Side-chain swaps in a minibinder against a FeoA-like protein

A surface of strands and loops that mixes nonpolar and charged side chains sets a binder two tasks: to cover the greasy groups, and to leave the charges either paired or in water. The target here is a ferrous iron transporter FeoA-like domain-containing protein from Pleurocapsales, and the binder is a 64-residue, two-helix miniprotein.

Target sequence: MLVQTNIKELSMGSVATVVGFDKVYGGYIGKLLAKGLTPGTTFTVLNLTLPGSEIAIMLPEKIVKLSKPEVDALCIEEIKEEEV

Starting binder: GDDGRSAAARARREHYLRIFRKQARFLERELRELRDSDDAAERRRVERVLRILTAKIERVAARQ

Predicted complex (target, then binder):
């Protein structure tokens, strides 16, 4: 069973899928889409310890940095290998 | 009951293995480009993530 979780609760090397966006942070949805974070996109966490609470993730063809409000706007589902 | 569900579970596993392997190959490419970089911390970080993904691939693939 896959459960929605905050990206900050993941570990380096964790894999997750974008399932949607939080409308409370609606002003950041366009920025996320421009960065390639569309529903169904799978990514891997690269760095949770960047300055300014930024998070680096890897999409299939690029590395993206997310600000704190962008992280808060993402709804994601972790892909745990024991569930695959 | 597990015939249709077992096939769906296997298909899901193969789908995620393809994703993990694609991401691992991308990181291998990034690591080659980082070989000439002055940023040793970024190089080490990419190496660590590649190791983690490779281990995930091996564990998932072994569970046939």

Each variant is made from, and compared with, the working design, meaning the best one so far. Every structure, and every gain, loss or lack of change, is estimated by computation rather than measured.

Variant 1. K56Q, in helix 2, is predicted to diminish binding. The swap replaces a positive charge with a neutral amide. Neither the starting binder nor the variant can be placed reliably on the target, so contacts cannot explain the loss.

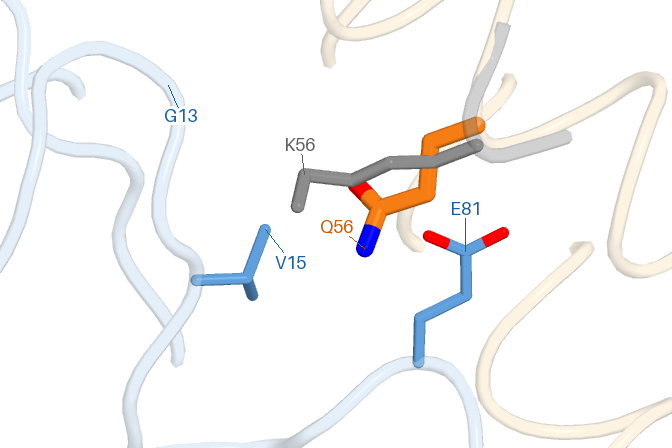
K56Q with target Gly13, Val15 and Glu81; in close-ups the old side chain is gray, the new one orange and target residues blue. These views use one predicted model apiece and draw its polar contacts as dashes; the description keeps to bonds found in a majority of the models.

Variant 2. With Y16F, in helix 1, predicted binding is about the same. The ring stays and only its hydroxyl goes. The binding mode remains uncertain, and the working design keeps tyrosine.

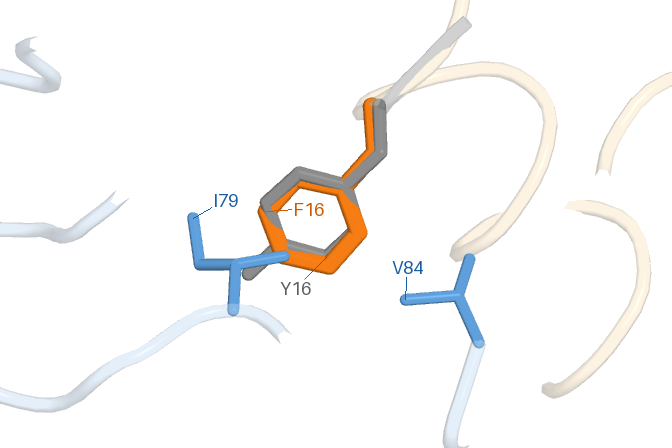
Y16F with target Ile79 and Val84.

Variant 3. Combining R13K and Q23W in helix 1 makes predicted binding weaker. The first swap conserves charge, while the second replaces an amide with a bulky indole. With no dependable placement before or after, neither can be singled out.

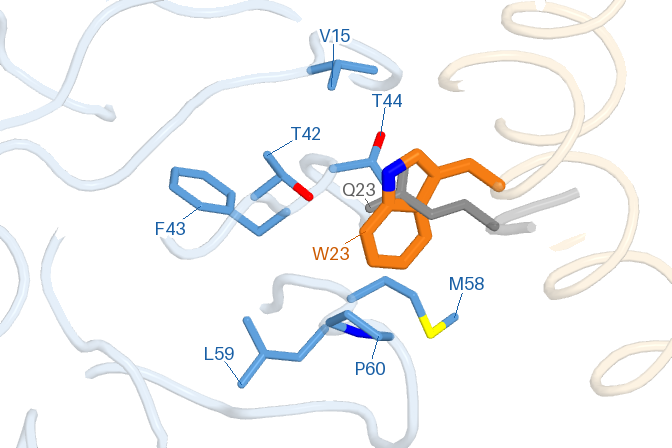
Q23W with target residues including Val15, Thr44 and Met58.

Variant 4. K22H leaves predicted binding essentially unchanged. A flexible cation on helix 1 becomes a shorter, mostly neutral ring, and the binder still has no well-defined position. The swap is not kept.

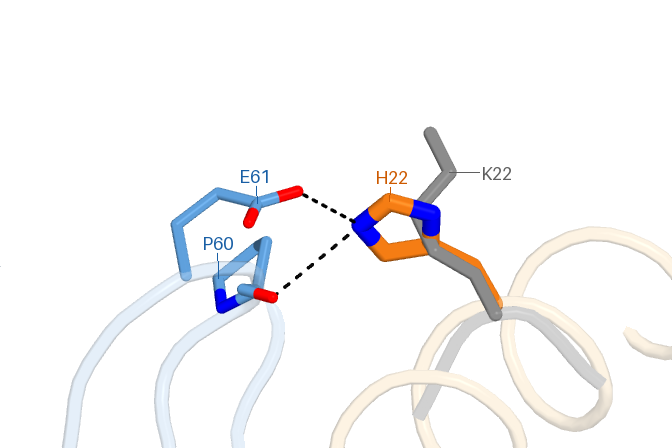
K22H with target Pro60 and Glu61.

Variant 5. The variant carrying V49A and R63M is expected to be a weaker binder. Helix 2 loses nonpolar bulk at one position and a charge at another, but the complex is too uncertain to show which matters. The starting sequence remains the working design.

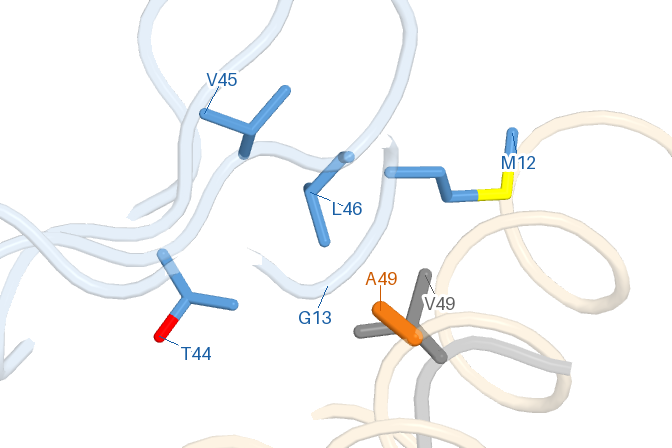
V49A with target residues including Met12, Thr44 and Leu46.

Variant 6. V46L, in helix 2, is predicted to boost binding greatly. The binder now takes a defined position, with its new Leu46 resting against the target's own Leu46. Leucine reaches farther than valine and favors helices more, and either property could help seat the binder. This becomes the working design.

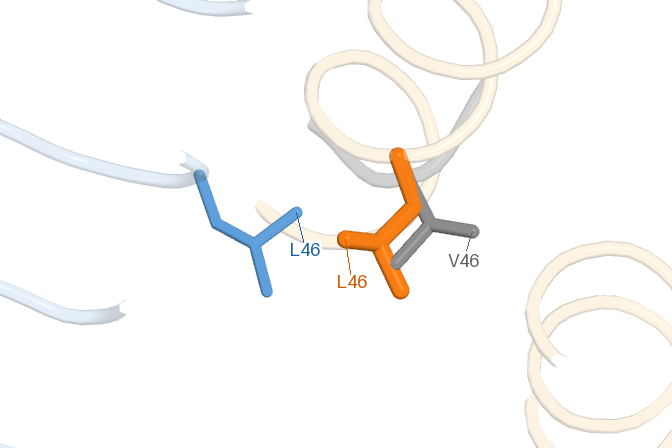
V46L with target Leu46.

Variant 7. R48I makes little difference to predicted binding. Both side chains lie against target Met12 from helix 2, suggesting that this contact needs a hydrocarbon surface more than a charge. Binder Val60 loses touch with target Glu81, and the swap is not adopted.

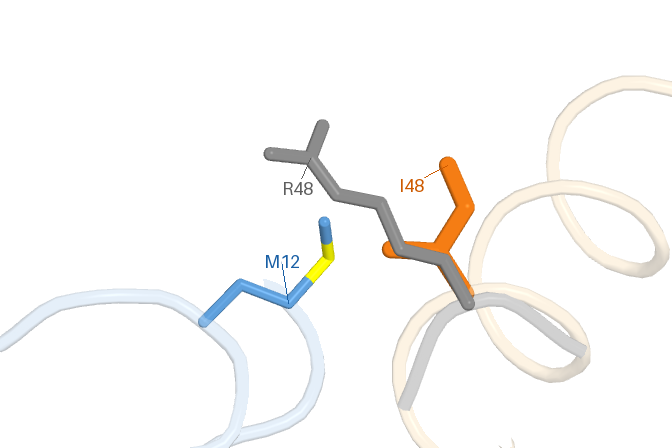
R48I with target Met12.

Variant 8. Together, K22E and R45S are predicted to diminish binding. Binder Lys22 grazes target Pro60 and Glu61, whereas glutamate holds no lasting contact and may be repelled by Glu61. On helix 2, Arg45 leans on target Met12 and Asn47, while the short serine only brushes target Met12 and Leu46. Either loss could be responsible.

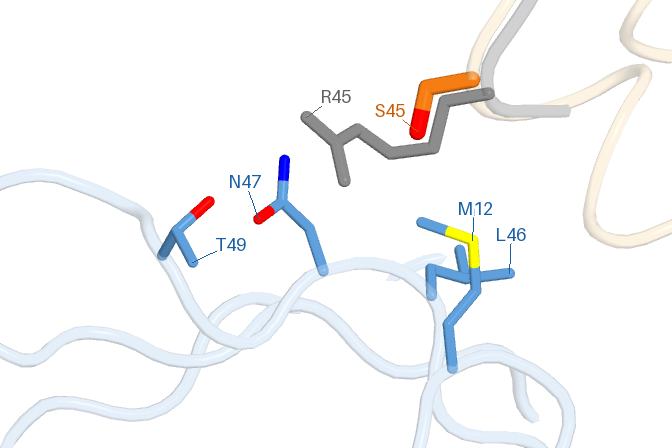
R45S with target Met12, Leu46, Asn47 and Thr49.

Variant 9. When R45S is paired with R63L, predicted binding is weaker. Serine again only skims the target. Binder Arg63 hydrogen-bonds to the backbone of target Glu81 and Val84 and rests on Glu82; a leucine side chain cannot form those bonds and scarcely reaches Val84. A new contact between binder Ile52 and target Met12 evidently does not compensate. R45S recurs in weaker variants but is never tested alone.

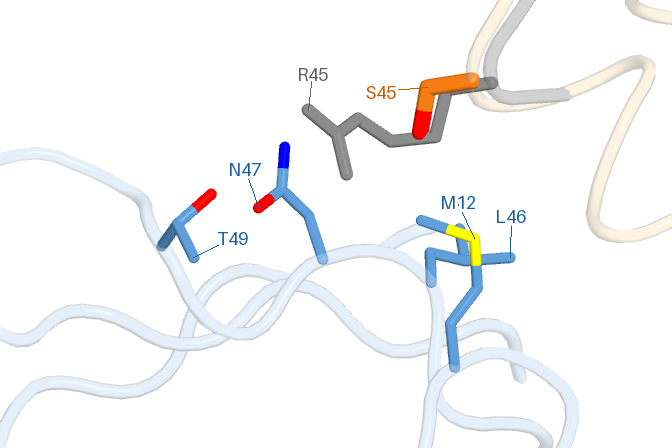
R45S with target Met12, Leu46, Asn47 and Thr49.

Variant 10. E30F, in helix 1, has no appreciable effect on predicted binding. The ring settles against target Ile63, which glutamate hardly reaches, and binder Leu53 meets target Thr44. The added packing brings no clear benefit, so the working design retains Glu30.

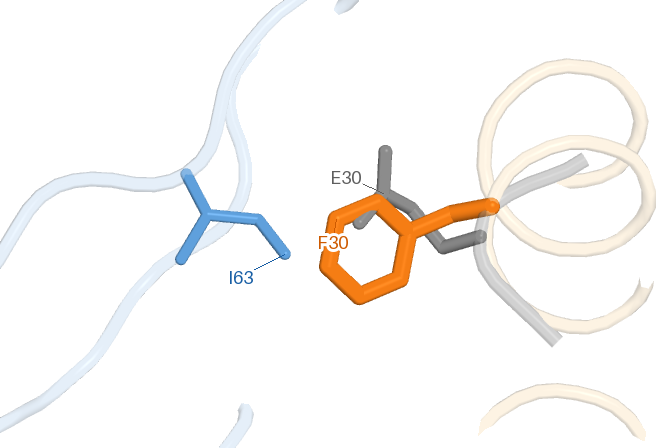
E30F with target Ile63.

Variant 11. With F26R and E30F together, predicted binding is stronger. Binder Phe26 originally covers target Met58, Glu61, Lys62 and Ile63. Phe30, one helical turn along, takes over that patch, while Arg26 lies against target Met58 and Pro60. Along helix 1, Ile19 trades target Thr42 for Ile79, Phe20 gains target Glu81, Gln23 gains target Val15, and Arg13 loses target Val84. Since E30F alone is neutral, F26R makes the difference in its company, perhaps by vacating the patch for the new ring. Both swaps are carried forward.

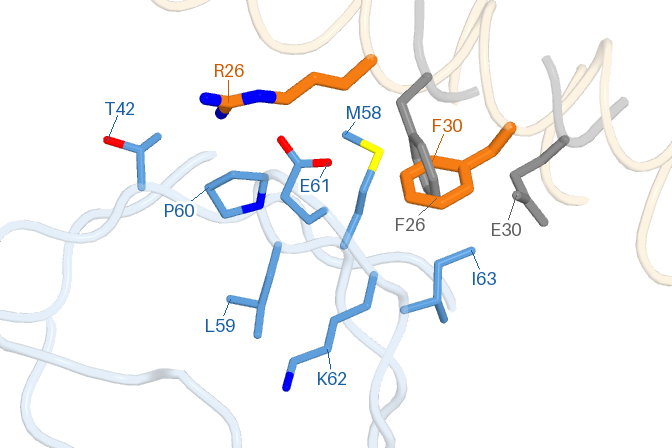
F26R and E30F with target residues including Met58, Pro60, Glu61, Lys62 and Ile63.

Variant 12. F30R is expected to give a weaker binder. Arginine keeps the contact with target Ile63 but gives up Met58, Glu61 and Lys62. With Phe26 gone, a flexible, charged chain probably covers this patch less well than a flat ring does. Phe30 stays.

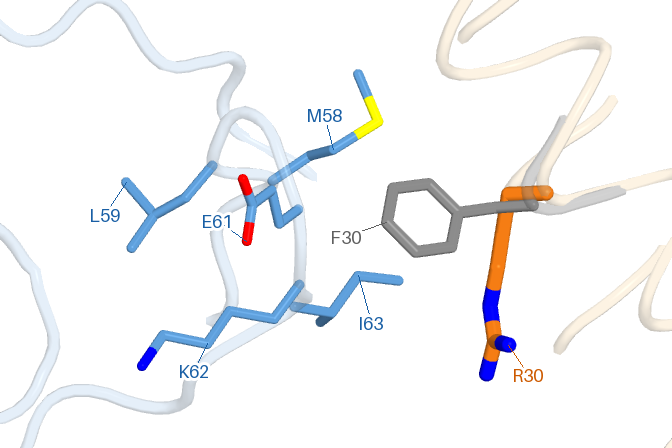
F30R with target Met58, Leu59, Glu61, Lys62 and Ile63.

Variant 13. L27R, in helix 1, is predicted to diminish binding sharply. Leucine sits against target Met58, whereas arginine finds no stable partner. Binder Leu53 also leaves target Thr44, although Arg13 regains target Val84. The size of the penalty suggests that a charge here disturbs nonpolar packing beyond the immediate contact.

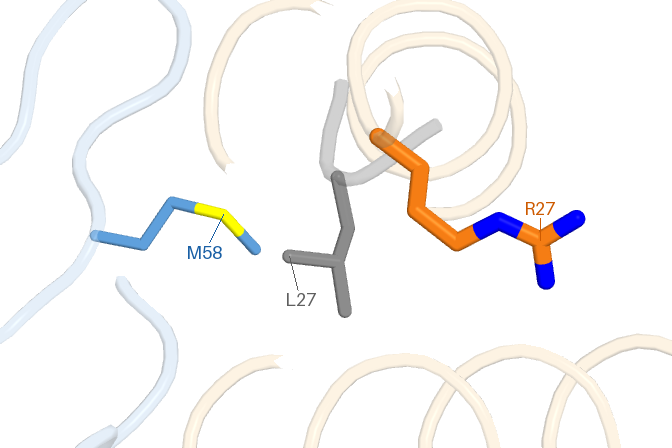
L27R with target Met58.

Variant 14. For R26T with E33S, both in helix 1, predicted binding is weaker. Threonine keeps target Met58, adds Glu61 and hydrogen-bonds to the Pro60 backbone; position 33 has no persistent target contact in either form. Binder Arg12 gains a hydrogen bond to the backbone of target Glu83, and Lys22 meets target Pro60. However, Ile19 shifts from target Ile79 back to Thr42, and Phe20 loses target Ile79 and Glu81. That lost packing may outweigh the new bonds, though neither swap is isolated.

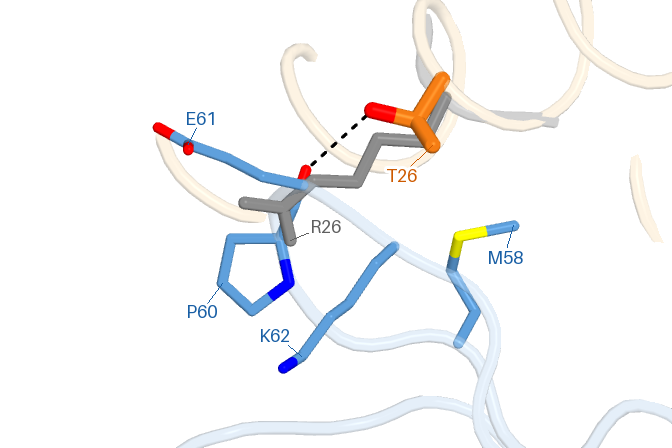
R26T with target Met58, Pro60, Glu61 and Lys62, the old binder overlaid on the new pose.

Variant 15. F30K with R45L leaves predicted binding roughly level. Lys30 holds target Met58 and Ile63 but not Glu61 or Lys62. Leu45 reaches target Met12, Leu46 and Asn47, where the working design's arginine meets only Asn47. Binder Arg26 gains a hydrogen bond to the backbone of target Thr42, binder Leu46 gains target Ile63, and Leu53 loses target Thr44. Gains at position 45 may offset losses at 30, and neither swap is kept.

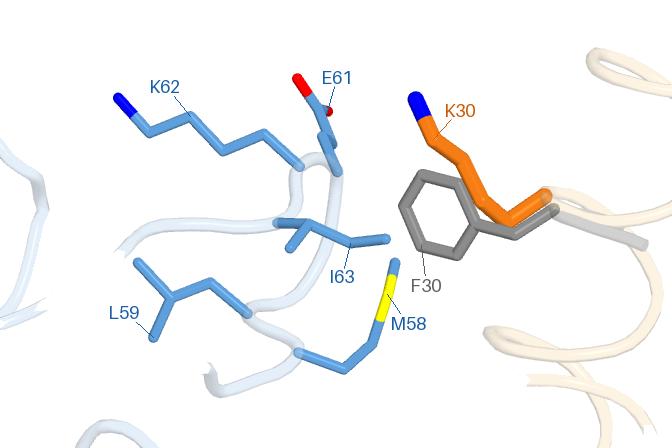
F30K with target Met58, Leu59, Glu61, Lys62 and Ile63.

Variant 16. R5D, in the binder's N-terminal loop, is predicted to boost binding. Neither residue holds a contact with the target, and the only gain is binder Arg13 against target Val84, so the contacts offer little explanation. An aspartate near the start of helix 1 might stabilize that helix, but this is conjecture. The swap is carried forward.

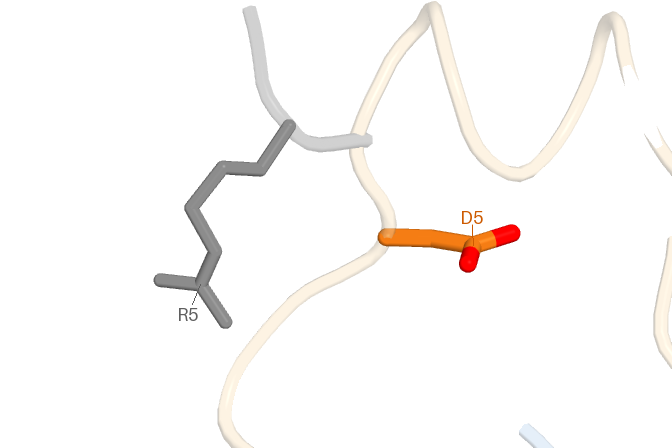
R5D with the old binder overlaid on the new pose and no target residue near enough to draw.

The best design is variant 16, which carries R5D, F26R, E30F and V46L. Its predicted binding is far stronger than that of the starting binder, and its interface is modelled with confidence.

Final binder: GDDGDSAAARARREHYLRIFRKQARRLERFLRELRDSDDAAERRRLERVLRILTAKIERVAARQ

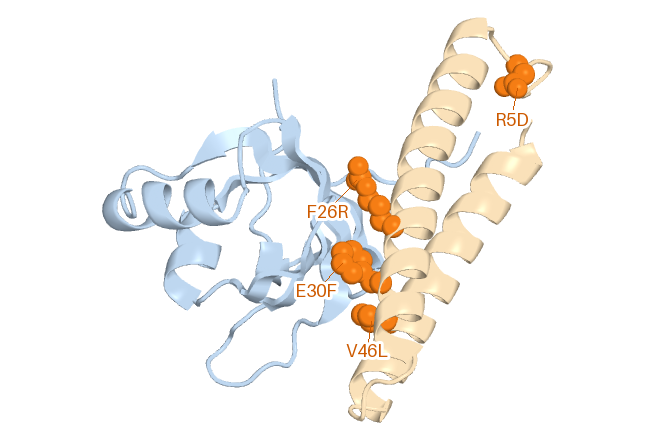
The final complex, with the target pale blue, the binder pale orange and side chains that differ from the start as orange spheres.

The predictions favor a binder that covers the target's exposed nonpolar strand residues. The clearest preferences are leucine over valine at binder position 46, against target Leu46, and leucine over arginine at 27, against target Met58. Phenylalanine at 30 is favored over the patch from target Met58 to Ile63 when arginine occupies 26. Aspartate is preferred to arginine at 5, away from the interface.

Other preferences rest mainly on the final model. Nonpolar binder Val49, Ile52 and Leu53 cover the region around target Met12, Thr44 and Leu46, flanked by the long side chains of Arg45 and Arg48, while Gln23 hydrogen-bonds to target Thr44. Binder Tyr16, Ile19 and Phe20 supply aromatic and aliphatic surface around target Ile79. At the acidic tail, binder Lys56 and Arg59 form salt bridges with target Glu81, and Arg63 hydrogen-bonds to the backbone of target Val84.

The predictions disfavor arginine at binder positions 27 and 30 and glutamine at 56. Paired swaps also caution, less directly, against serine at 45, threonine at 26 and removing Arg63. Extra contacts alone do not guarantee stronger predicted binding, so each swap is best judged together with what its neighbors gain or lose.